User: An aspartate sits on a helix of my target, a charged spot beside a stretch of hydrophobic side chains. The protein is a type II toxin-antitoxin system RelE/ParE family toxin from Alphaproteobacteria, and my binder is a nanobody.

Target: MKFVFLPEAVEDIERLHDFLLARSPLAAEKAMLAIDDGIRRLLENPRAGIGMDVRPDYRQLFVRFGKSAYVLRYRIDEESETLVVVRVWHGREDRGA

Starting nanobody: QLQLVESGGGLVQPGGSLRLSCEASGFTFSLYRMGWYRQAPGKQRELVAFISPGGEAYYADSVKGRFTISRDNAKNTVYLQMNSLRPEDTAIYYCAKKEFVITLGSFYVAYYWGKGTPVTVSS

Predicted complex (target, then binder):
Amino acid sequence: MKFVFLPEAVEDIERLHDFLLARSPLAAEKAMLAIDDGIRRLLENPRAGIGMDVRPDYRQLFVRFGKSAYVLRYRIDEESETLVVVRVWHGREDRGA
Amino acid sequence: QLQLVESGGGLVQPGGSLRLSCEASGFTFSLYRMGWYRQAPGKQRELVAFISPGGEAYYADSVKGRFTISRDNAKNTVYLQMNSLRPEDTAIYYCAKKEFVITLGSFYVAYYWGKGTPVTVSS
């Protein structure tokens, strides 16, 4: 199984990295490693995330980061065997639909 | 080929000003985060400032209020205006392109560096 980021998810990750890099380069590095580990876990077990009621085709994986978590919102494209990362959120951000 | 060419470094007295420029080529400049890093002798390279494609700037605490990063996407150039320079600002200043690289099964942040332009703040 392969993965892709939607454009919004790339922008999410870039924004999160920009924010952290300006405050702590070490935290920025650790955050990227945590998100990468979360993606690797999903490629090994694509259904590890929790299903979403509002969007039943979407799942969310919670990736611990300090006292909080990143949320990887994704879907599985069965036809192409691709994990599609839709959004990436920090637990303190707006987690809209 | 990707190239980042810095200019504008030199010798300046404490309290002085310098403006660094970095001309970029070999990629679509307007799509990437660009920044300035610096490295003093015997120290690790550290962030100075970076700027998003849309012009949002971020600064290290040590330079806030003294340094201003800007970009001109039409000229493929990123600038660093350095005011109120101090001896501790002495370093080689590197232009950087930040890129998120996606591989099979993972991703990472990659940096591409210019050759650097030396800045010396000394009386």

How do they meet?

Model: That aspartate is the target's Asp18, numbering sequentially along each chain rather than by an antibody scheme. It forms salt bridges with the nanobody's Arg33 and Lys98. Nearby, binder Leu47 and Phe50 rest against target Leu21, while Phe100, Ile102, Phe107 and Val109 of the CDR3 loop cover a largely hydrophobic patch. These structures, and every effect on binding I describe, are computed predictions rather than laboratory measurements.

User: Is a candidate with Arg33 to Glu and Ser52 to Arg worth pursuing for binding?

Model: Yes, it is predicted to bind better. In CDR1, Arg33 gives up salt bridges to target Glu14 and Asp18, and its replacement puts a negative charge near Asp18. In CDR2, however, Arg52 pairs with Asp18, where serine has no steady contact. Binder Phe107 also gains target Ile13, while binder Tyr58 leaves Asp18. The new bridge may outweigh the losses, but this candidate cannot separate the edits. Both go into the working design.

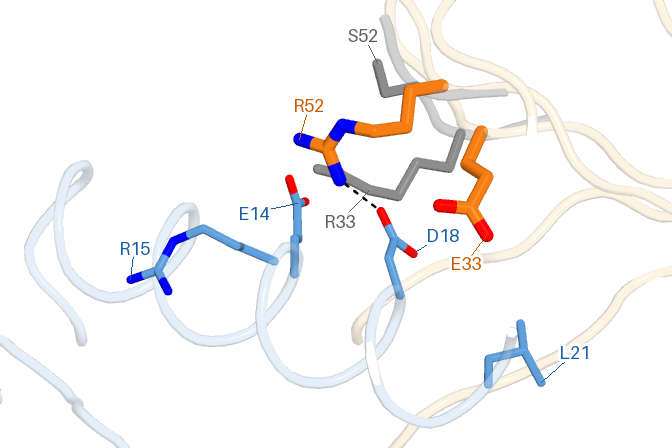
Arg33 to Glu and Ser52 to Arg, with old side chains gray, new ones orange, and target Glu14, Arg15, Asp18 and Leu21 blue. Only one of the repeated predictions is pictured each time, with dashes for its possible hydrogen bonds; the text follows the consensus of the predictions, so the two can differ.

User: Does the Tyr58 to Asn candidate lose affinity for the target?

Model: Yes, predicted affinity falls. In the working design, this CDR2 tyrosine lies against target Ala22, which asparagine only grazes. The smaller, more polar side chain probably covers the alanine's methyl group less well, so Tyr58 stays.

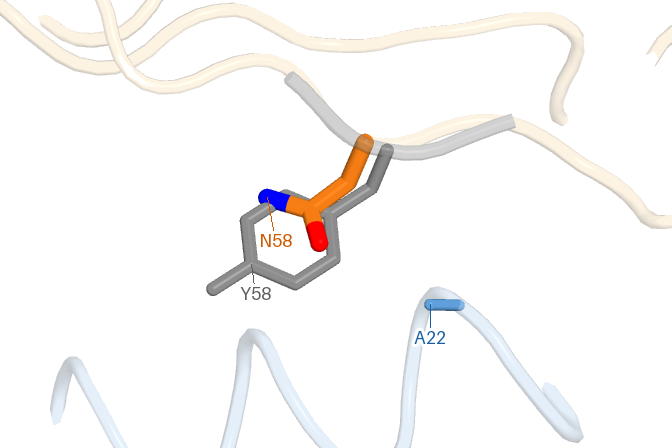
Tyr58 to Asn beside target Ala22.

User: Would ordering Lys98 to Arg with Leu104 to Val give me a better binder than I have now?

Model: No, the prediction is a far worse binder. Both positions are in CDR3: Lys98 bridges to target Asp18 and hydrogen-bonds to His17, while Leu104 leans on target Lys2. The candidate has no reliable placement on the target, so there are no new contacts to compare. Arginine's broader tip or valine's shorter reach could be responsible, and neither edit is kept.

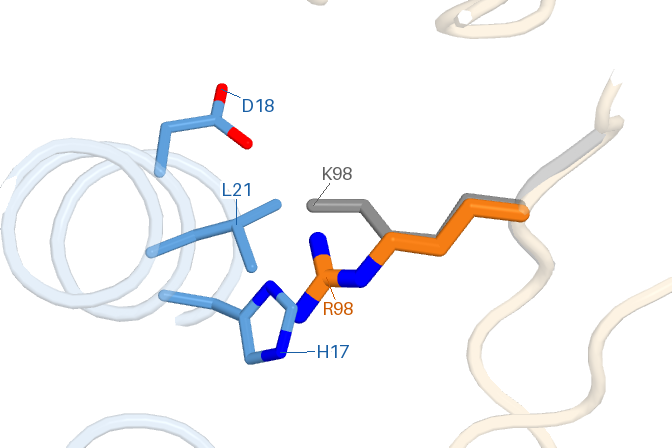
Lys98 to Arg, overlaid on the working design's pose, with target His17, Asp18 and Leu21.

User: Is Phe50 to Tyr worth pursuing?

Model: No, it is expected to bind far worse. This CDR2 ring sits against target Asp18, Leu21 and Ala22, and with tyrosine the complex becomes uncertain. The only addition is a hydroxyl, which may lack room or a hydrogen-bond partner there. Phe50 stays.

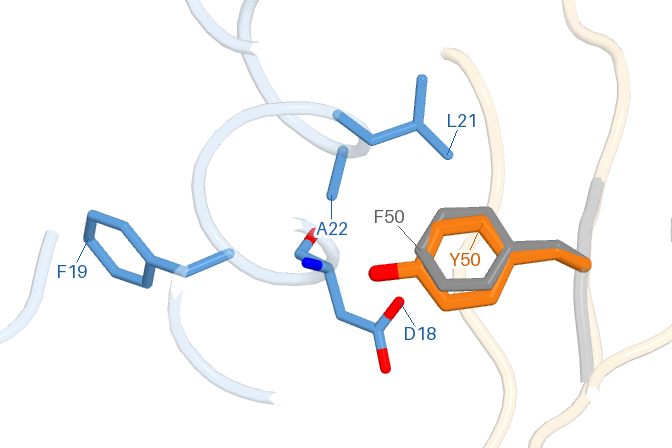
Phe50 to Tyr, overlaid on the working design's pose, with target Asp18, Phe19, Leu21 and Ala22.

User: Does changing Arg52 to Ser cost affinity?

Model: Yes, the computed loss is large. The edit removes a salt bridge to target Asp18, and no dependable binding arrangement emerges. It does not recreate the starting nanobody, because Glu33 remains. That glutamate plausibly needs a positive neighbor to be tolerated near Asp18, so Arg52 is retained.

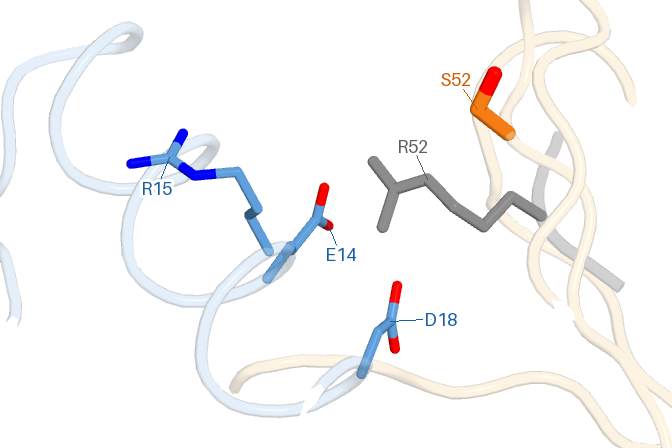
Arg52 to Ser near target Glu14, Arg15 and Asp18.

User: Would Tyr59 to Phe give me a better binder?

Model: No, a worse one is predicted. Tyr59 in CDR2 has no consistent target contact, and phenylalanine merely brushes target Ala22. Elsewhere, binder Arg52 gains a bridge to target Glu14, and binder Tyr58 settles against Asp18. These contacts do not explain the decline. Tyr59 stays.

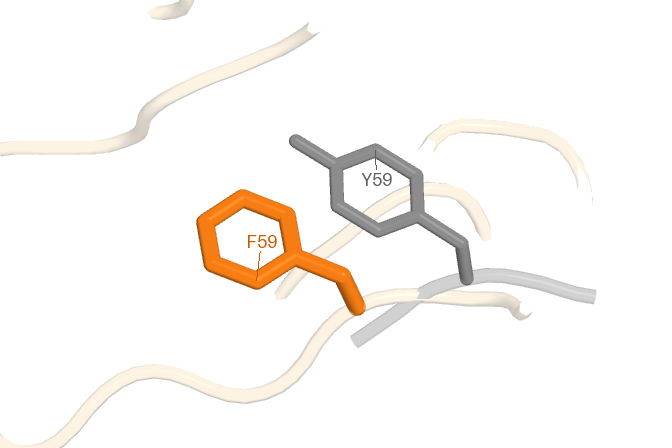
Tyr59 to Phe, with no target residue close enough to draw.

User: Is the Phe107 to Asp candidate worth taking further?

Model: No, its modelled binding is far worse. The CDR3 ring nestles among target Phe5, Ile13, Met32 and Asp36, and its backbone hydrogen-bonds to Asp36. With aspartate, the nanobody cannot be placed with confidence. The likely cost is twofold: hydrophobic packing disappears, and a negative charge arrives beside an acidic residue. Phe107 is kept.

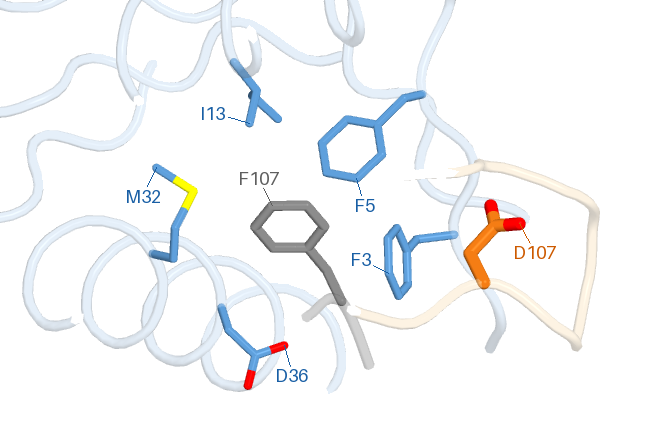
Phe107 to Asp, overlaid on the working design's pose, with target Phe3, Phe5, Ile13, Met32 and Asp36.

User: Does Ser106 to Met lose affinity?

Model: Yes, predicted affinity drops sharply. This CDR3 serine only skims target Phe3, Asp36 and Arg40, yet methionine leaves the binding geometry unresolved. Such light contacts offer little explanation, although a long side chain might disturb how the loop sits. Ser106 remains.

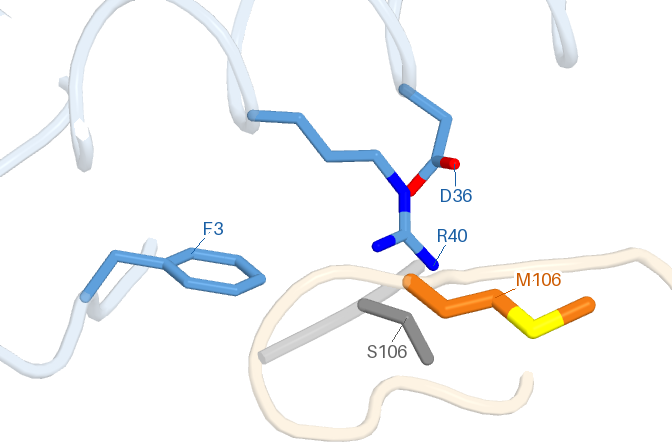
Ser106 to Met near target Phe3, Asp36 and Arg40.

User: Would ordering Phe50 to Met with Tyr59 to Leu improve on what I have?

Model: No, expect a far worse binder. CDR2 loses the ring that covers target Asp18, Leu21 and Ala22, along with a tyrosine that has no steady partner, and no trustworthy complex results. Flexible methionine may be a poor substitute for a flat ring, but position 59 is also sensitive to editing, so either could contribute. Neither edit carries forward.

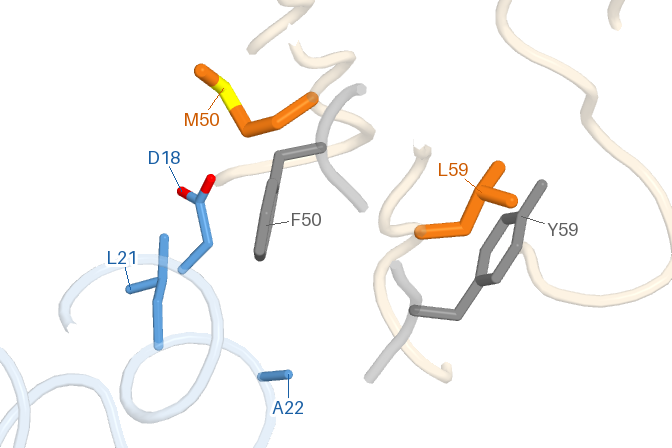
Phe50 to Met and Tyr59 to Leu, with target Asp18, Leu21 and Ala22.

User: Is Arg52 to His worth pursuing for binding?

Model: No, it binds far worse in the prediction. Arginine reaches target Asp18, whereas the histidine candidate has no well-defined fit. Histidine is shorter and mostly uncharged at neutral pH. Together with the serine result, this suggests that position 52 needs reach and positive charge, so arginine stays.

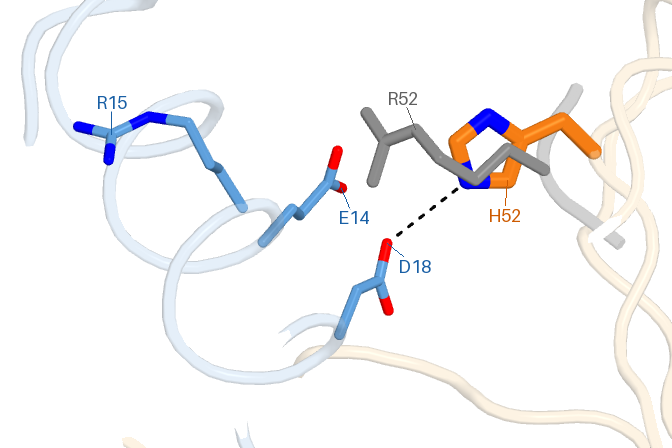
Arg52 to His near target Glu14, Arg15 and Asp18.

User: Does the Thr103 to Val candidate give up affinity?

Model: Yes, a great deal of predicted affinity is lost. Thr103 in CDR3 has only a glancing contact with target Phe3, and the valine candidate's position on the target is uncertain, so contacts do not account for this. Valine has a similar shape with a methyl in place of the hydroxyl, which may matter for the loop's conformation. Thr103 is retained.

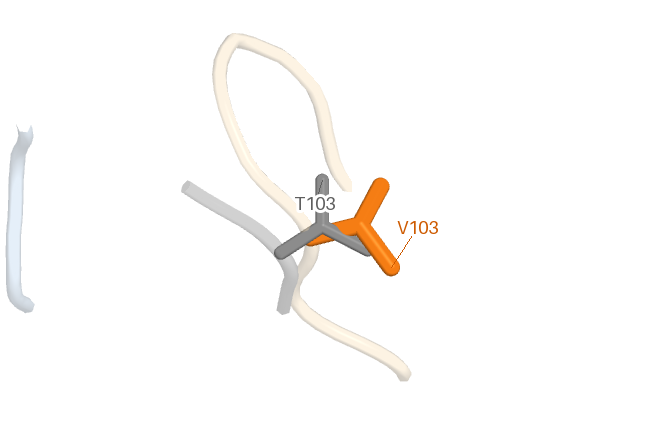
Thr103 to Val, with no target residue near enough to show.

User: Would I get a better binder by ordering Ser106 to Lys?

Model: No, a far worse one is predicted. Serine sits lightly against target Phe3, Asp36 and Arg40, and lysine yields no convincing arrangement. Repulsion from Arg40 is conceivable, but neutral methionine also fares badly, so charge alone is an unlikely explanation. The working design is unchanged.

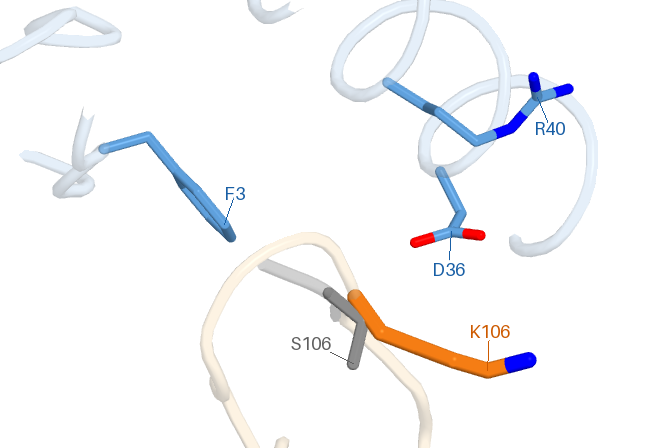
Ser106 to Lys near target Phe3, Asp36 and Arg40.

User: Is Gly105 to Thr worth pursuing?

Model: Yes, it is expected to bind better. This CDR3 glycine hardly reaches target Phe3, Arg40 and Leu43, while threonine rests against Leu43. Its methyl group probably adds useful hydrophobic contact, and replacing glycine may also steady the loop. Thr105 joins the working design.

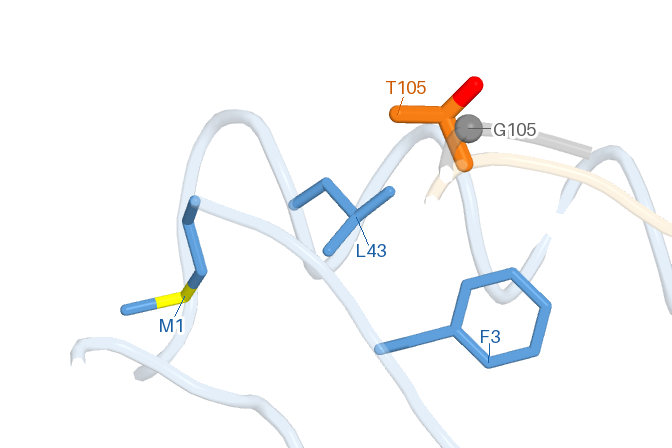
Gly105 to Thr with target Met1, Phe3 and Leu43.

User: Does Phe100 to Leu lose affinity for the target?

Model: No, it gains predicted affinity. The CDR3 phenylalanine contacts target Ile13, Glu14 and His17, and leucine keeps only Ile13. Meanwhile, binder Lys98 gains a salt bridge to Glu14, although binder Glu33 also comes near that acid. The smaller side chain may free Glu14 to pair with lysine while preserving the hydrophobic contact. Leu100 is carried forward.

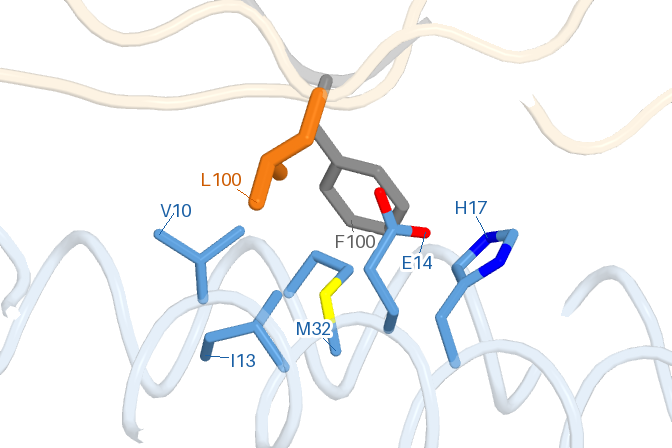
Phe100 to Leu with target Val10, Ile13, Glu14, His17 and Met32.

User: Would ordering Lys98 to His with Ser106 to Arg give me a better binder than I have now?

Model: No, the prediction is a roughly equivalent binder. His98 loses lysine's bridges to target Glu14 and Asp18 and its hydrogen bond to His17, only brushing His17 and Leu21. Ser106 now hydrogen-bonds to target Asp36, and Arg106 replaces that with packing and a salt bridge, though close to the positive target Arg40. Binder Tyr111 gains a hydrogen bond to His17, and binder Glu33 is no longer near Glu14.

Gains and losses may cancel, but neither edit is isolated. A long side chain can evidently fit at 106 in this setting, so size alone cannot explain the methionine and lysine results. The working design keeps Lys98 and Ser106.

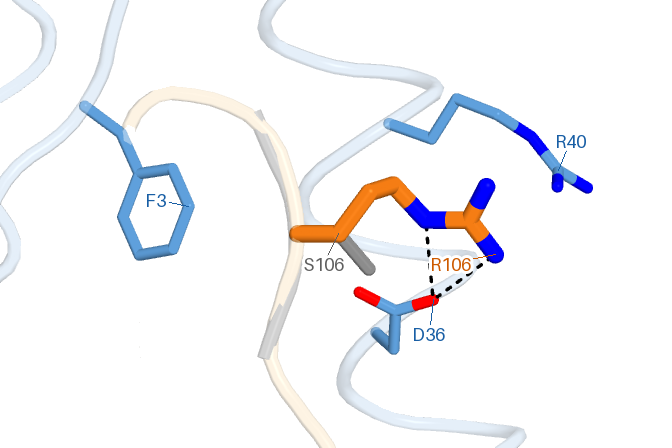
Ser106 to Arg near target Phe3, Asp36 and Arg40.

User: Is Phe50 to Arg worth pursuing for binding?

Model: No, computed binding is far worse. The ring against target Asp18, Leu21 and Ala22 is gone, and no credible complex takes shape. Arginine could in principle pair with Asp18, but it probably suits the leucine and alanine poorly. Phe50 stays.

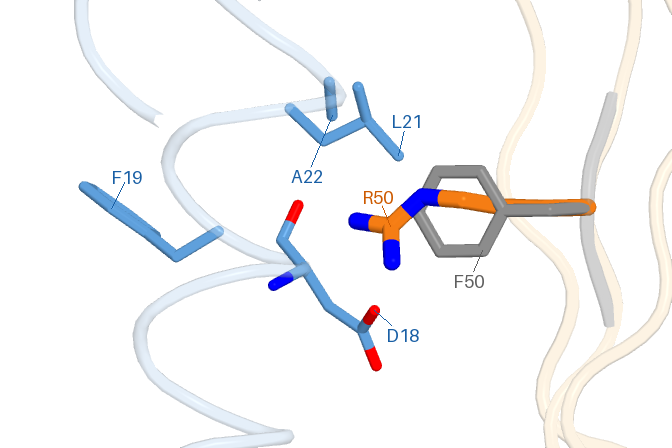
Phe50 to Arg, overlaid on the working design's pose, with target Asp18, Phe19, Leu21 and Ala22.

User: Which candidate ranks highest overall?

Model: The one combining Arg33 to Glu, Ser52 to Arg, Phe100 to Leu and Gly105 to Thr. It is predicted to bind far better than the start, with a confidently modelled interface.

Its sequence: QLQLVESGGGLVQPGGSLRLSCEASGFTFSLYEMGWYRQAPGKQRELVAFIRPGGEAYYADSVKGRFTISRDNAKNTVYLQMNSLRPEDTAIYYCAKKELVITLTSFYVAYYWGKGTPVTVSS

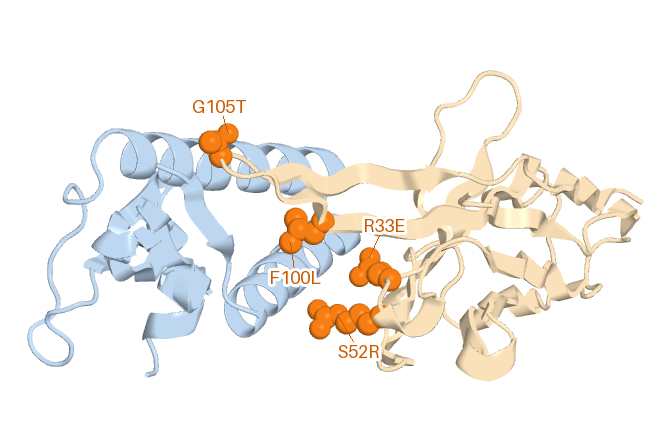
The whole complex, with the target pale blue, the nanobody pale orange, and side chains that differ from the start as orange spheres.

User: What does this target want from a binder?

Model: The predictions favor long, positive side chains facing the target's acidic helix: Arg52 at Asp18, and Lys98 at Glu14, His17 and Asp18. Beside them, they favor a plain aromatic ring at binder position 50 over target Leu21 and Ala22, with tyrosines kept at 58 and 59. Binder Glu33 sits near like charges and has no demonstrated benefit of its own.

In CDR3, they favor hydrophobic coverage, with Phe107 among target Phe5, Ile13, Met32, Ile35 and Ile39, leucine at 100 against Ile13, and threonine at 105 against Leu43. Binder Ile102 and Val109 extend that coverage, though no candidate varies them. Hydrogen bonds link binder Leu104's backbone to that of target Phe3, and binder Ser106 and the Phe107 backbone to target Asp36.

They disfavor tyrosine or arginine at 50, serine or histidine at 52, and aspartate at 107. Even lightly contacting positions deserve care, since valine at 103 and methionine or lysine at 106 each sharply weaken predicted binding.